# Mutating a minibinder against an HxlR-type helix-turn-helix protein

The target is a bacterial HTH hxlR-type domain-containing protein: MKKTKDNLRSHCPVNYGLEAFGDRWALLILRDIVFRGKHSYGEFLRSEEGFSTNILASRLDHLVETGILRREEHETDGRKESYWLTEKGLDLIPVLFEMILWSAKYDSQSEAKRIMRLVELIRDDNRSISQKVMEQVKRGEAIVAEYLS

The starting binder is: SITLILAAVEVEANGLPLSIENVEEEIAFLREEIKDDPESRLGRSNARRIAVLERALAELKAQ

The two are predicted to dock like this:
């Protein structure tokens, strides 16, 4: 049975996550917000992975529509619109952290080496460290500085 | 230094190497984003990042 554009294809919890944030570009936006302190359309567009404007706009719209991000408009320049994690979006931080552990285990060239202090904290108690990071991100603080090694 | 490492992370996120010129351009970009509303949420966020980059710039110029 096909869903309408406003409904999920299924309520399988894996599919819910897939449709909400399970896209290569959506995950990079979340990474940019959490680790790099980027919040503006213009900053996302400058990321090294090279978003096209169509892809970036589409993924930002989707993340807002699903309640993961809140958009704050800029009065005179649309490239200065800013995006912030909602409470629903902040709850993805521990999920992102588990992805980091998985990637660090299997990628021998992982950039996780630059944040091994954070990796060790996640491995020890993801809930504890992710709650601390969620509060930092909620205040608009970039977090990578505390965990560089 | 930690400050230089942080600045390198900032410019490398945009695909650029650490240099005086790239740090100056990043500061200029972040300042322009907030010039009309420095007290906004984005303004406070950019201000913290600019402070780090300015310290890094001073260190680079002292070398």
């Amino acid at each position: 049975m096909k869903k309408t554009k406003d409904n999920l294809r299924s309520h399988c919890p894996v599919n819910y996550g897939l449709e909400a944030f399970g896209d290569r570009w959506a995950l990079l936006i979340l990474r940019d917000i959490v680790f790099r302190g980027k919040h503006s359309y213009g900053e996302f567009l400058r990321s090294e992975e090279g978003f096209s404007t169509n892809i970036l706009a589409s993924r930002l719209d989707h993340l807002v529509e699903t309640g993961i991000l809140r958009r704050e408009e800029h009065e005179t320049d649309g490239r200065k619109e800013s995006y912030w994690l909602t409470e629903k979006g902040l709850d993805l931080i521990p999920v992102l952290f588990e992805m980091i552990l998985w990637s660090a285990k299997y990628d021998s060239q992982s950039e996780a080496k630059r944040i091994m202090r954070l990796v060790e904290l996640i491995r020890d108690d993801n809930r504890s460290i992710s709650q601390k990071v969620m509060e930092q991100v909620k205040r608009g603080e970039a977090i990578v500085a505390e965990y560089l090694s | 230094s930690i400050t230089l490492i942080l600045a390198a992370v900032e410019v490398e996120a945009n695909g650029l190497p650490l240099s005086i010129e790239n740090v100056e351009e990043e500061i200029a970009f972040l300042r322009e984003e907030i010039k009309d509303d420095p007290e906004s949420r984005l303004g406070r966020s950019n201000a913290r990042r600019i402070a780090v980059l300015e310290r890094a710039l001073a260190e680079l110029k002292a070398q």

Nothing here was tested in a lab: every structure and change in binding is a model's prediction.

## R48H

Can histidine stand in for R48 on the binder's third helix? The modelled interaction holds steady. Arginine hydrogen-bonds to the backbone of target G140, while histidine makes no lasting contact, so that bond appears dispensable. The parent sequence keeps R48.

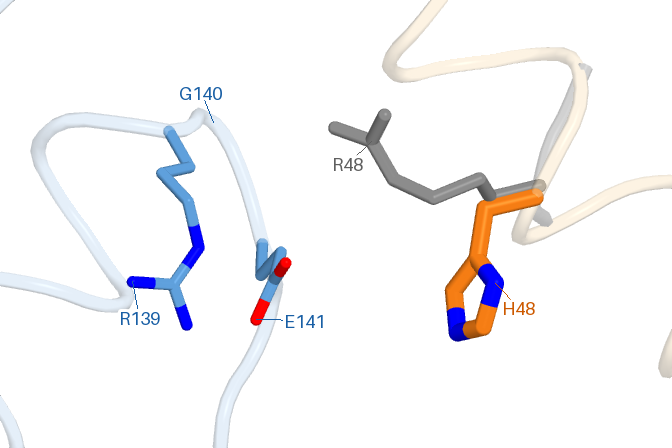
R48H near target G140, with the old side chain gray, the new one orange and target residues blue. Throughout, dashed lines are the polar contacts of just the one model drawn; some don't hold up in repeat predictions, and the text doesn't count them.

## A13E and E33S

What happens with A13E in the first helix and E33S in the second? The modelled interaction gets weaker, and neither is kept. E13 retains alanine's contacts with target R36 and E48 and adds a salt bridge to R36. S33, however, loses glutamate's hydrogen bond to target S40, which may outweigh the gain.

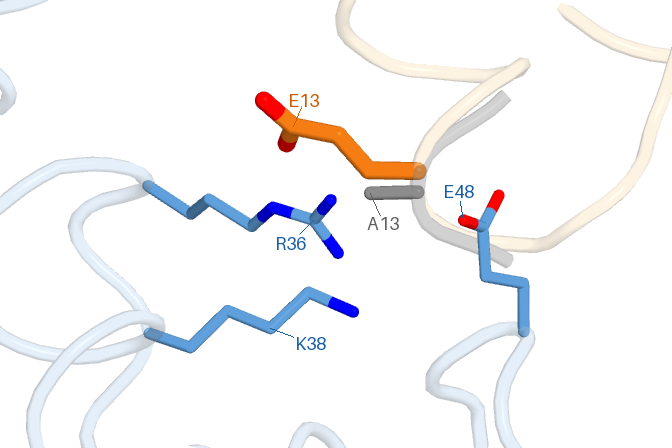
A13E with target R36, K38 and E48.

## I5L

Does leucine differ from isoleucine at position 5 in the first helix? Predicted binding is about the same, so I5 stays. Isoleucine rests against target L148; leucine only grazes it, while binder V9 picks up the contact, perhaps compensating.

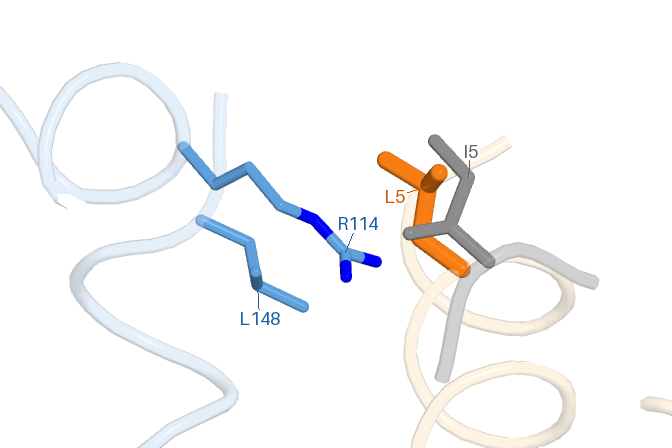
I5L with target R114 and L148.

## N14E and R49S

How does the binder take N14E together with R49S? The modelled interaction becomes much weaker, and both are discarded. In the parent sequence, N14 hydrogen-bonds to target K38 and leans on R46, while R49 bonds to the target's G37 backbone and pairs with E43. The variant cannot be placed reliably. Losing a positive charge and adding a negative one near target E43 could be responsible.

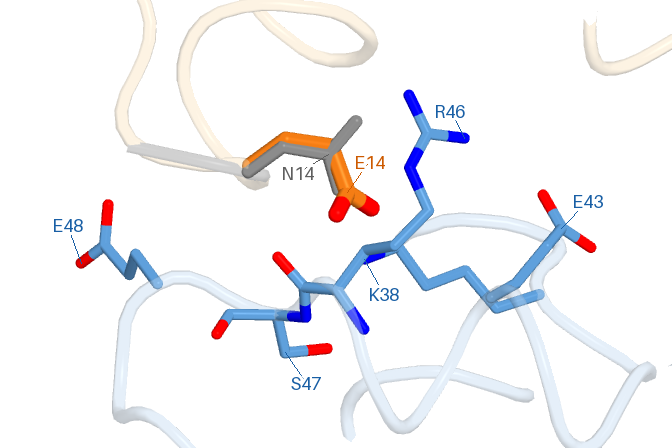
N14E laid onto the earlier design's pose, with target K38, E43, R46 and E48.

## I5G

What if position 5 has no side chain? The modelled interaction gets stronger, and I5G enters the parent sequence. Glycine hardly reaches target L148 and usually destabilizes helices, so neither contacts nor general chemistry explain the gain.

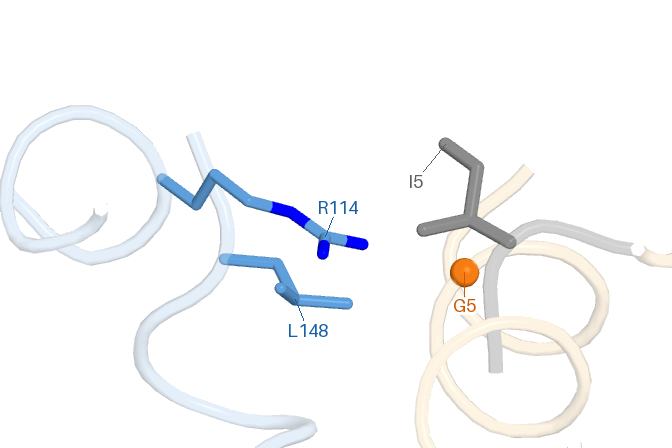
I5G with target R114 and L148.

## E33A

Is alanine a substitute for binder E33? Predicted binding weakens, and E33 stays. The mutation removes a negative charge near target E43, but also the hydrogen bond to target S40. That bond seems to matter more, even with a new salt bridge between binder D36 and target K80.

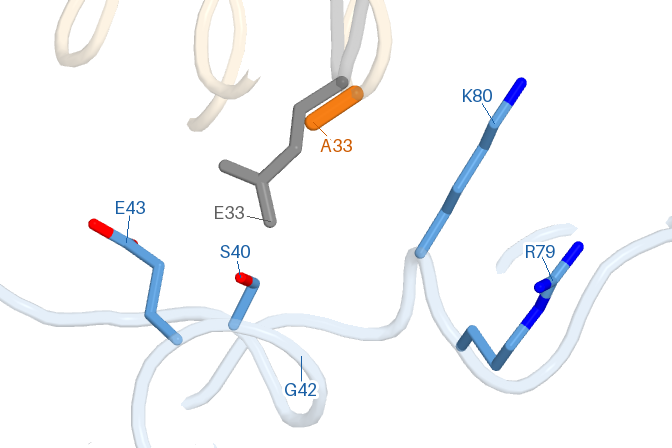
E33A with target S40, E43 and K80.

## E33G

And glycine at the same position? This too weakens the modelled interaction and is dropped. As with alanine, the bond to target S40 disappears and binder D36 pairs with target K80, suggesting the same unfavorable trade.

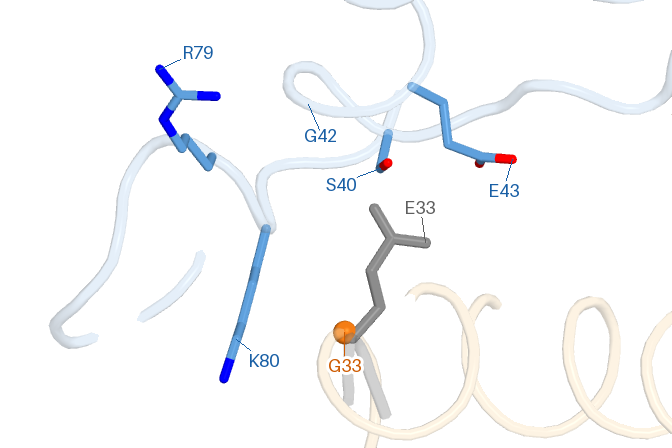
E33G with target S40, E43 and K80.

## E32I and E33R

What do E32I and E33R do to the second helix's grip? Predicted binding falls sharply, so both glutamates remain. E32 had a backbone hydrogen bond with target K80, and E33 its bond to S40. Arginine might be expected to suit target E43, but R79 and K80 are also nearby and could repel it. Without a dependable model of the complex, that is conjecture.

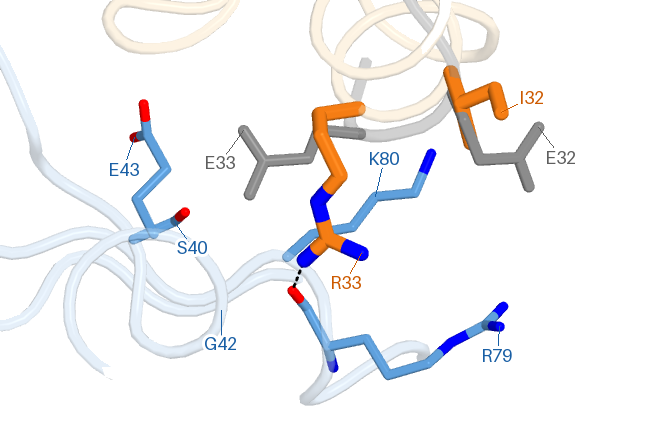
E32I and E33R with target S40, E43, R79 and K80.

## E33V and R41W

How do two hydrophobic mutations, E33V and R41W, fare? The modelled interaction is far weaker, and neither is retained. Binder R41, in the third helix, lies against target W84 and hydrogen-bonds to the K138 backbone, despite sitting near positive R70. Both replaced residues made polar contacts, but the variant's placement is too uncertain to show which loss matters.

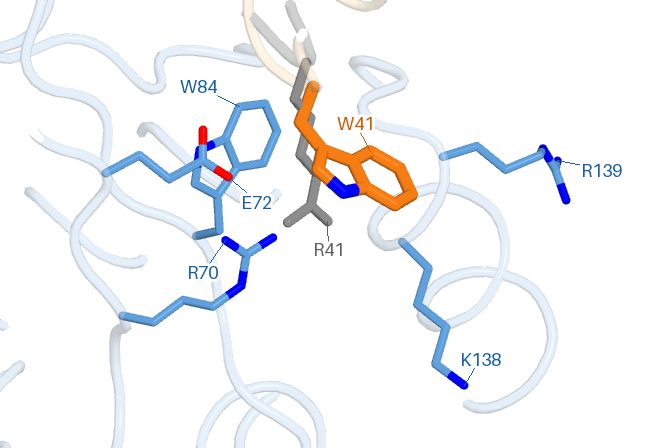
R41W with target R70, E72, W84 and K138.

## G5R and R41F

What about G5R paired with R41F? The result is a weaker modelled interaction, leaving the parent sequence unchanged. R5 only brushes target L148 and S149. F41 still meets target W84 but cannot make arginine's hydrogen bond to K138, one possible cost.

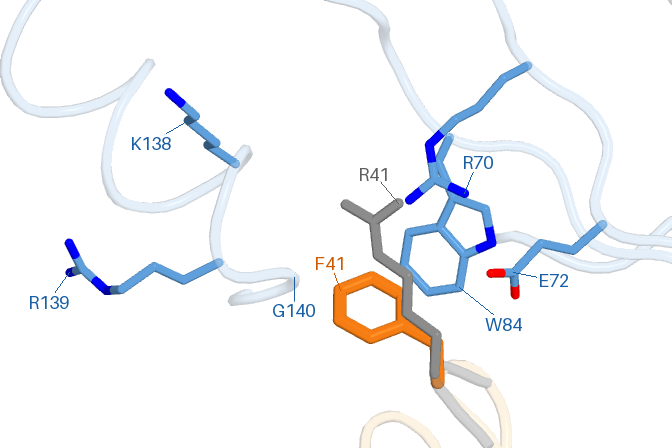
R41F with target R70, E72, W84 and K138.

## L6Q and S45Y

How does the interface respond to L6Q in the first helix and S45Y in the third? The modelled interaction strengthens, and both are carried forward. Q6 keeps leucine's contact with target A145 and adds A142. Serine had hydrogen-bonded to the target's G140 backbone; tyrosine instead bonds to the G37 backbone and nestles among G37, H39, W84 and G140. Binder D36 also pairs with target K80. The ring's broad contact is a plausible cause, though neither mutation is tested alone.

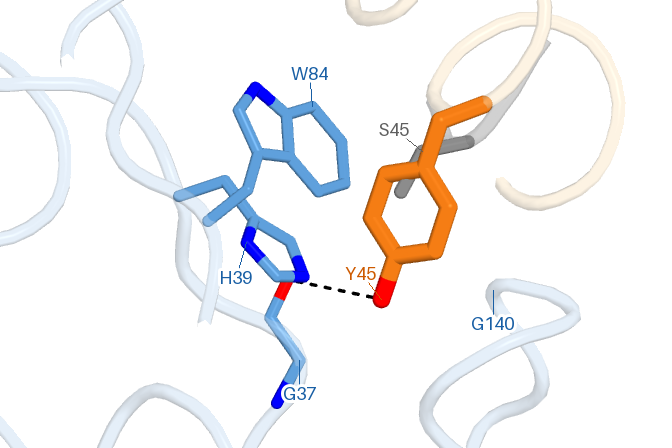
S45Y with target G37, H39, W84 and G140.

## D37N and R49K

Do the conservative mutations D37N and R49K change anything? Predicted binding barely moves, and neither is adopted. N37, in a binder loop, gains a hydrogen bond to target H74 where aspartate had no stable contact. K49 reproduces arginine's bond to target G37 and salt bridge with E43. Hydrogen bonds elsewhere come and go, apparently balancing out.

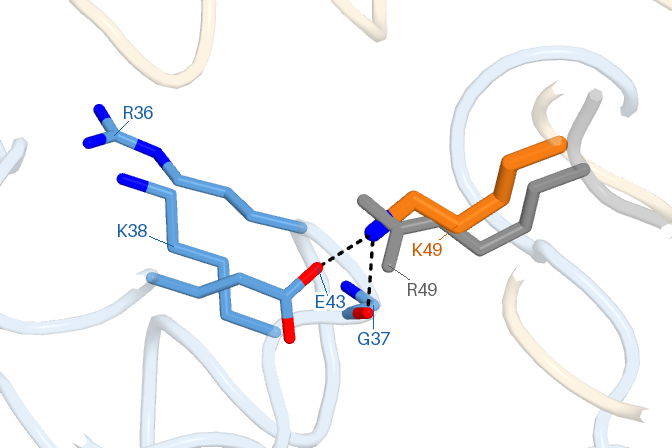
R49K with target G37 and E43.

## D36Q and R41L

What follows when D36Q and R41L each remove a charge? The modelled interaction weakens, so both are set aside. Binder D36 loses its salt bridge with target K80, and R41 loses the one it now makes with target E72, although leucine still touches W84. Binder A13's backbone bond to target E48 also goes. Any of these losses could contribute.

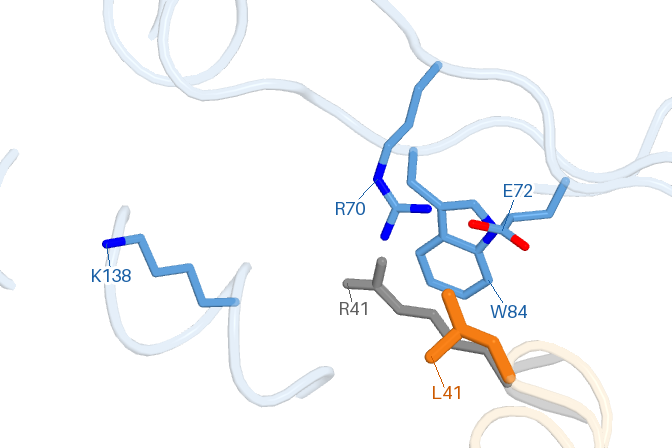
R41L with target R70, E72 and W84.

## F29N and Y45W

What comes of changing two aromatics, with F29N and Y45W? Predicted binding drops, and both original residues stay. W45 reaches the same target residues as tyrosine. In the second helix, F29 covered target G42, E43 and R46, whereas asparagine reaches only R46. That shrunken contact is the likelier cause, despite a new salt bridge from binder E33 to target R46.

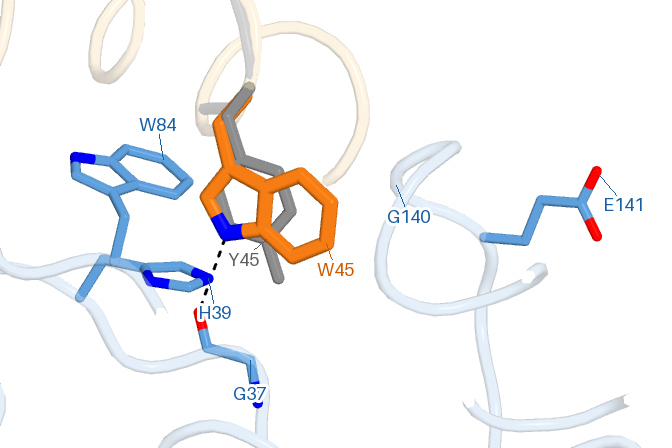
Y45W with target G37, H39, W84 and G140.

## E33K and K35Y

How do E33K and K35Y play out in the second helix? The modelled interaction gets much weaker, and neither is kept. K33 gives up the bond to target S40 and skirts positive R79 and K80, probably an unfavorable setting for lysine. Y35 merely grazes target K80, where K35 had no lasting contact. The binder's first helix also loses contacts with target V144, A145 and E48.

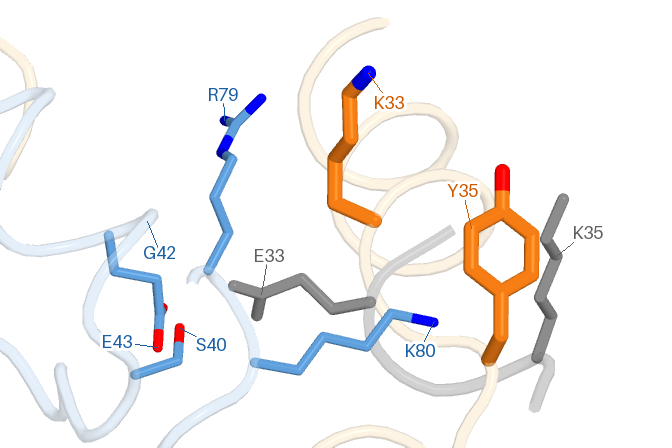
E33K and K35Y with target S40, E43, R79 and K80.

## E10Y and R49K

What does E10Y do alongside R49K? The modelled interaction gets stronger, and both join the parent sequence. E10, in the first helix, had no stable contact, but tyrosine lies against target R36, a natural partner for an aromatic ring. K49 preserves arginine's contacts with target G37 and E43, while binder Y45 loses its hydrogen bond to G37. Since R49K changed little when paired with D37N, Y10 is the likelier contributor, though it is never tested alone.

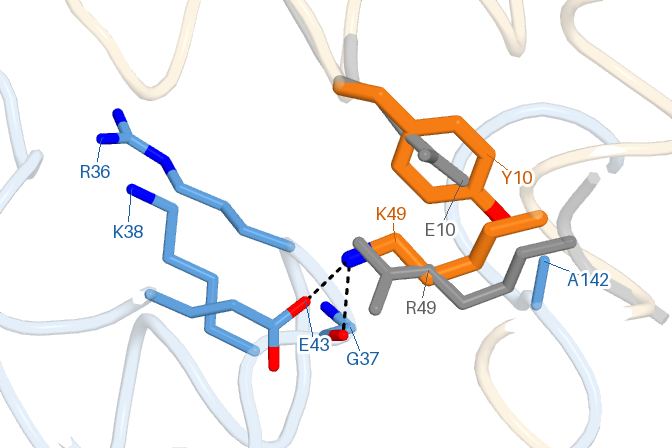
E10Y and R49K with target R36, G37 and E43.

## What this target wants

The best design carries I5G, L6Q, E10Y, S45Y and R49K, and its modelled interaction is much stronger than the starting binder's: SITLGQAAVYVEANGLPLSIENVEEEIAFLREEIKDDPESRLGRYNARKIAVLERALAELKAQ

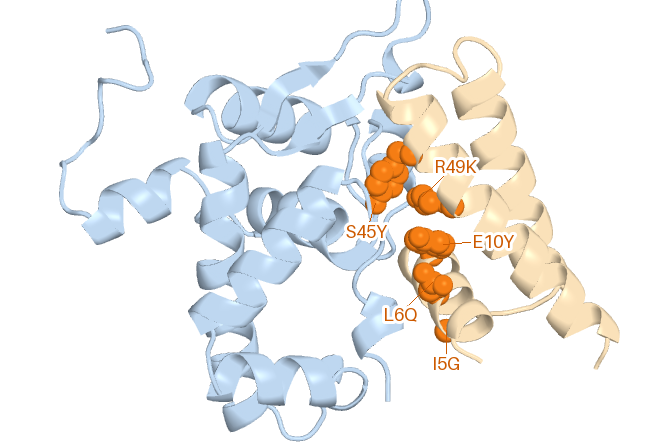
The final complex, with the target pale blue, the binder pale orange and side chains that differ from the start as orange spheres.

The predictions favor aromatic side chains at three binder positions: Y10 against target R36, F29 over G42, E43 and R46, and Y45 among G37, H39, W84 and G140. Each is supported by paired mutations only.

They also favor specific polar partners. The clearest is binder E33, bonded to target S40: every variant replacing it has weaker predicted binding. Arginine suits binder position 41, beside target E72 and W84, and either lysine or arginine serves at 49, facing target G37 and E43. Binder N14 and D36 look worth keeping for target K38 and K80, respectively. Binder E12 and E26, never mutated, make salt bridges with target R114 and R46.

Glycine is preferred at binder position 5 for unclear reasons, glutamine fits at 6, and 48 tolerates histidine. The predictions argue against replacing E33, especially with a positive residue, and, more tentatively, against making position 41 hydrophobic, shrinking F29, or combining an acid at 14 with a loss of charge at 49.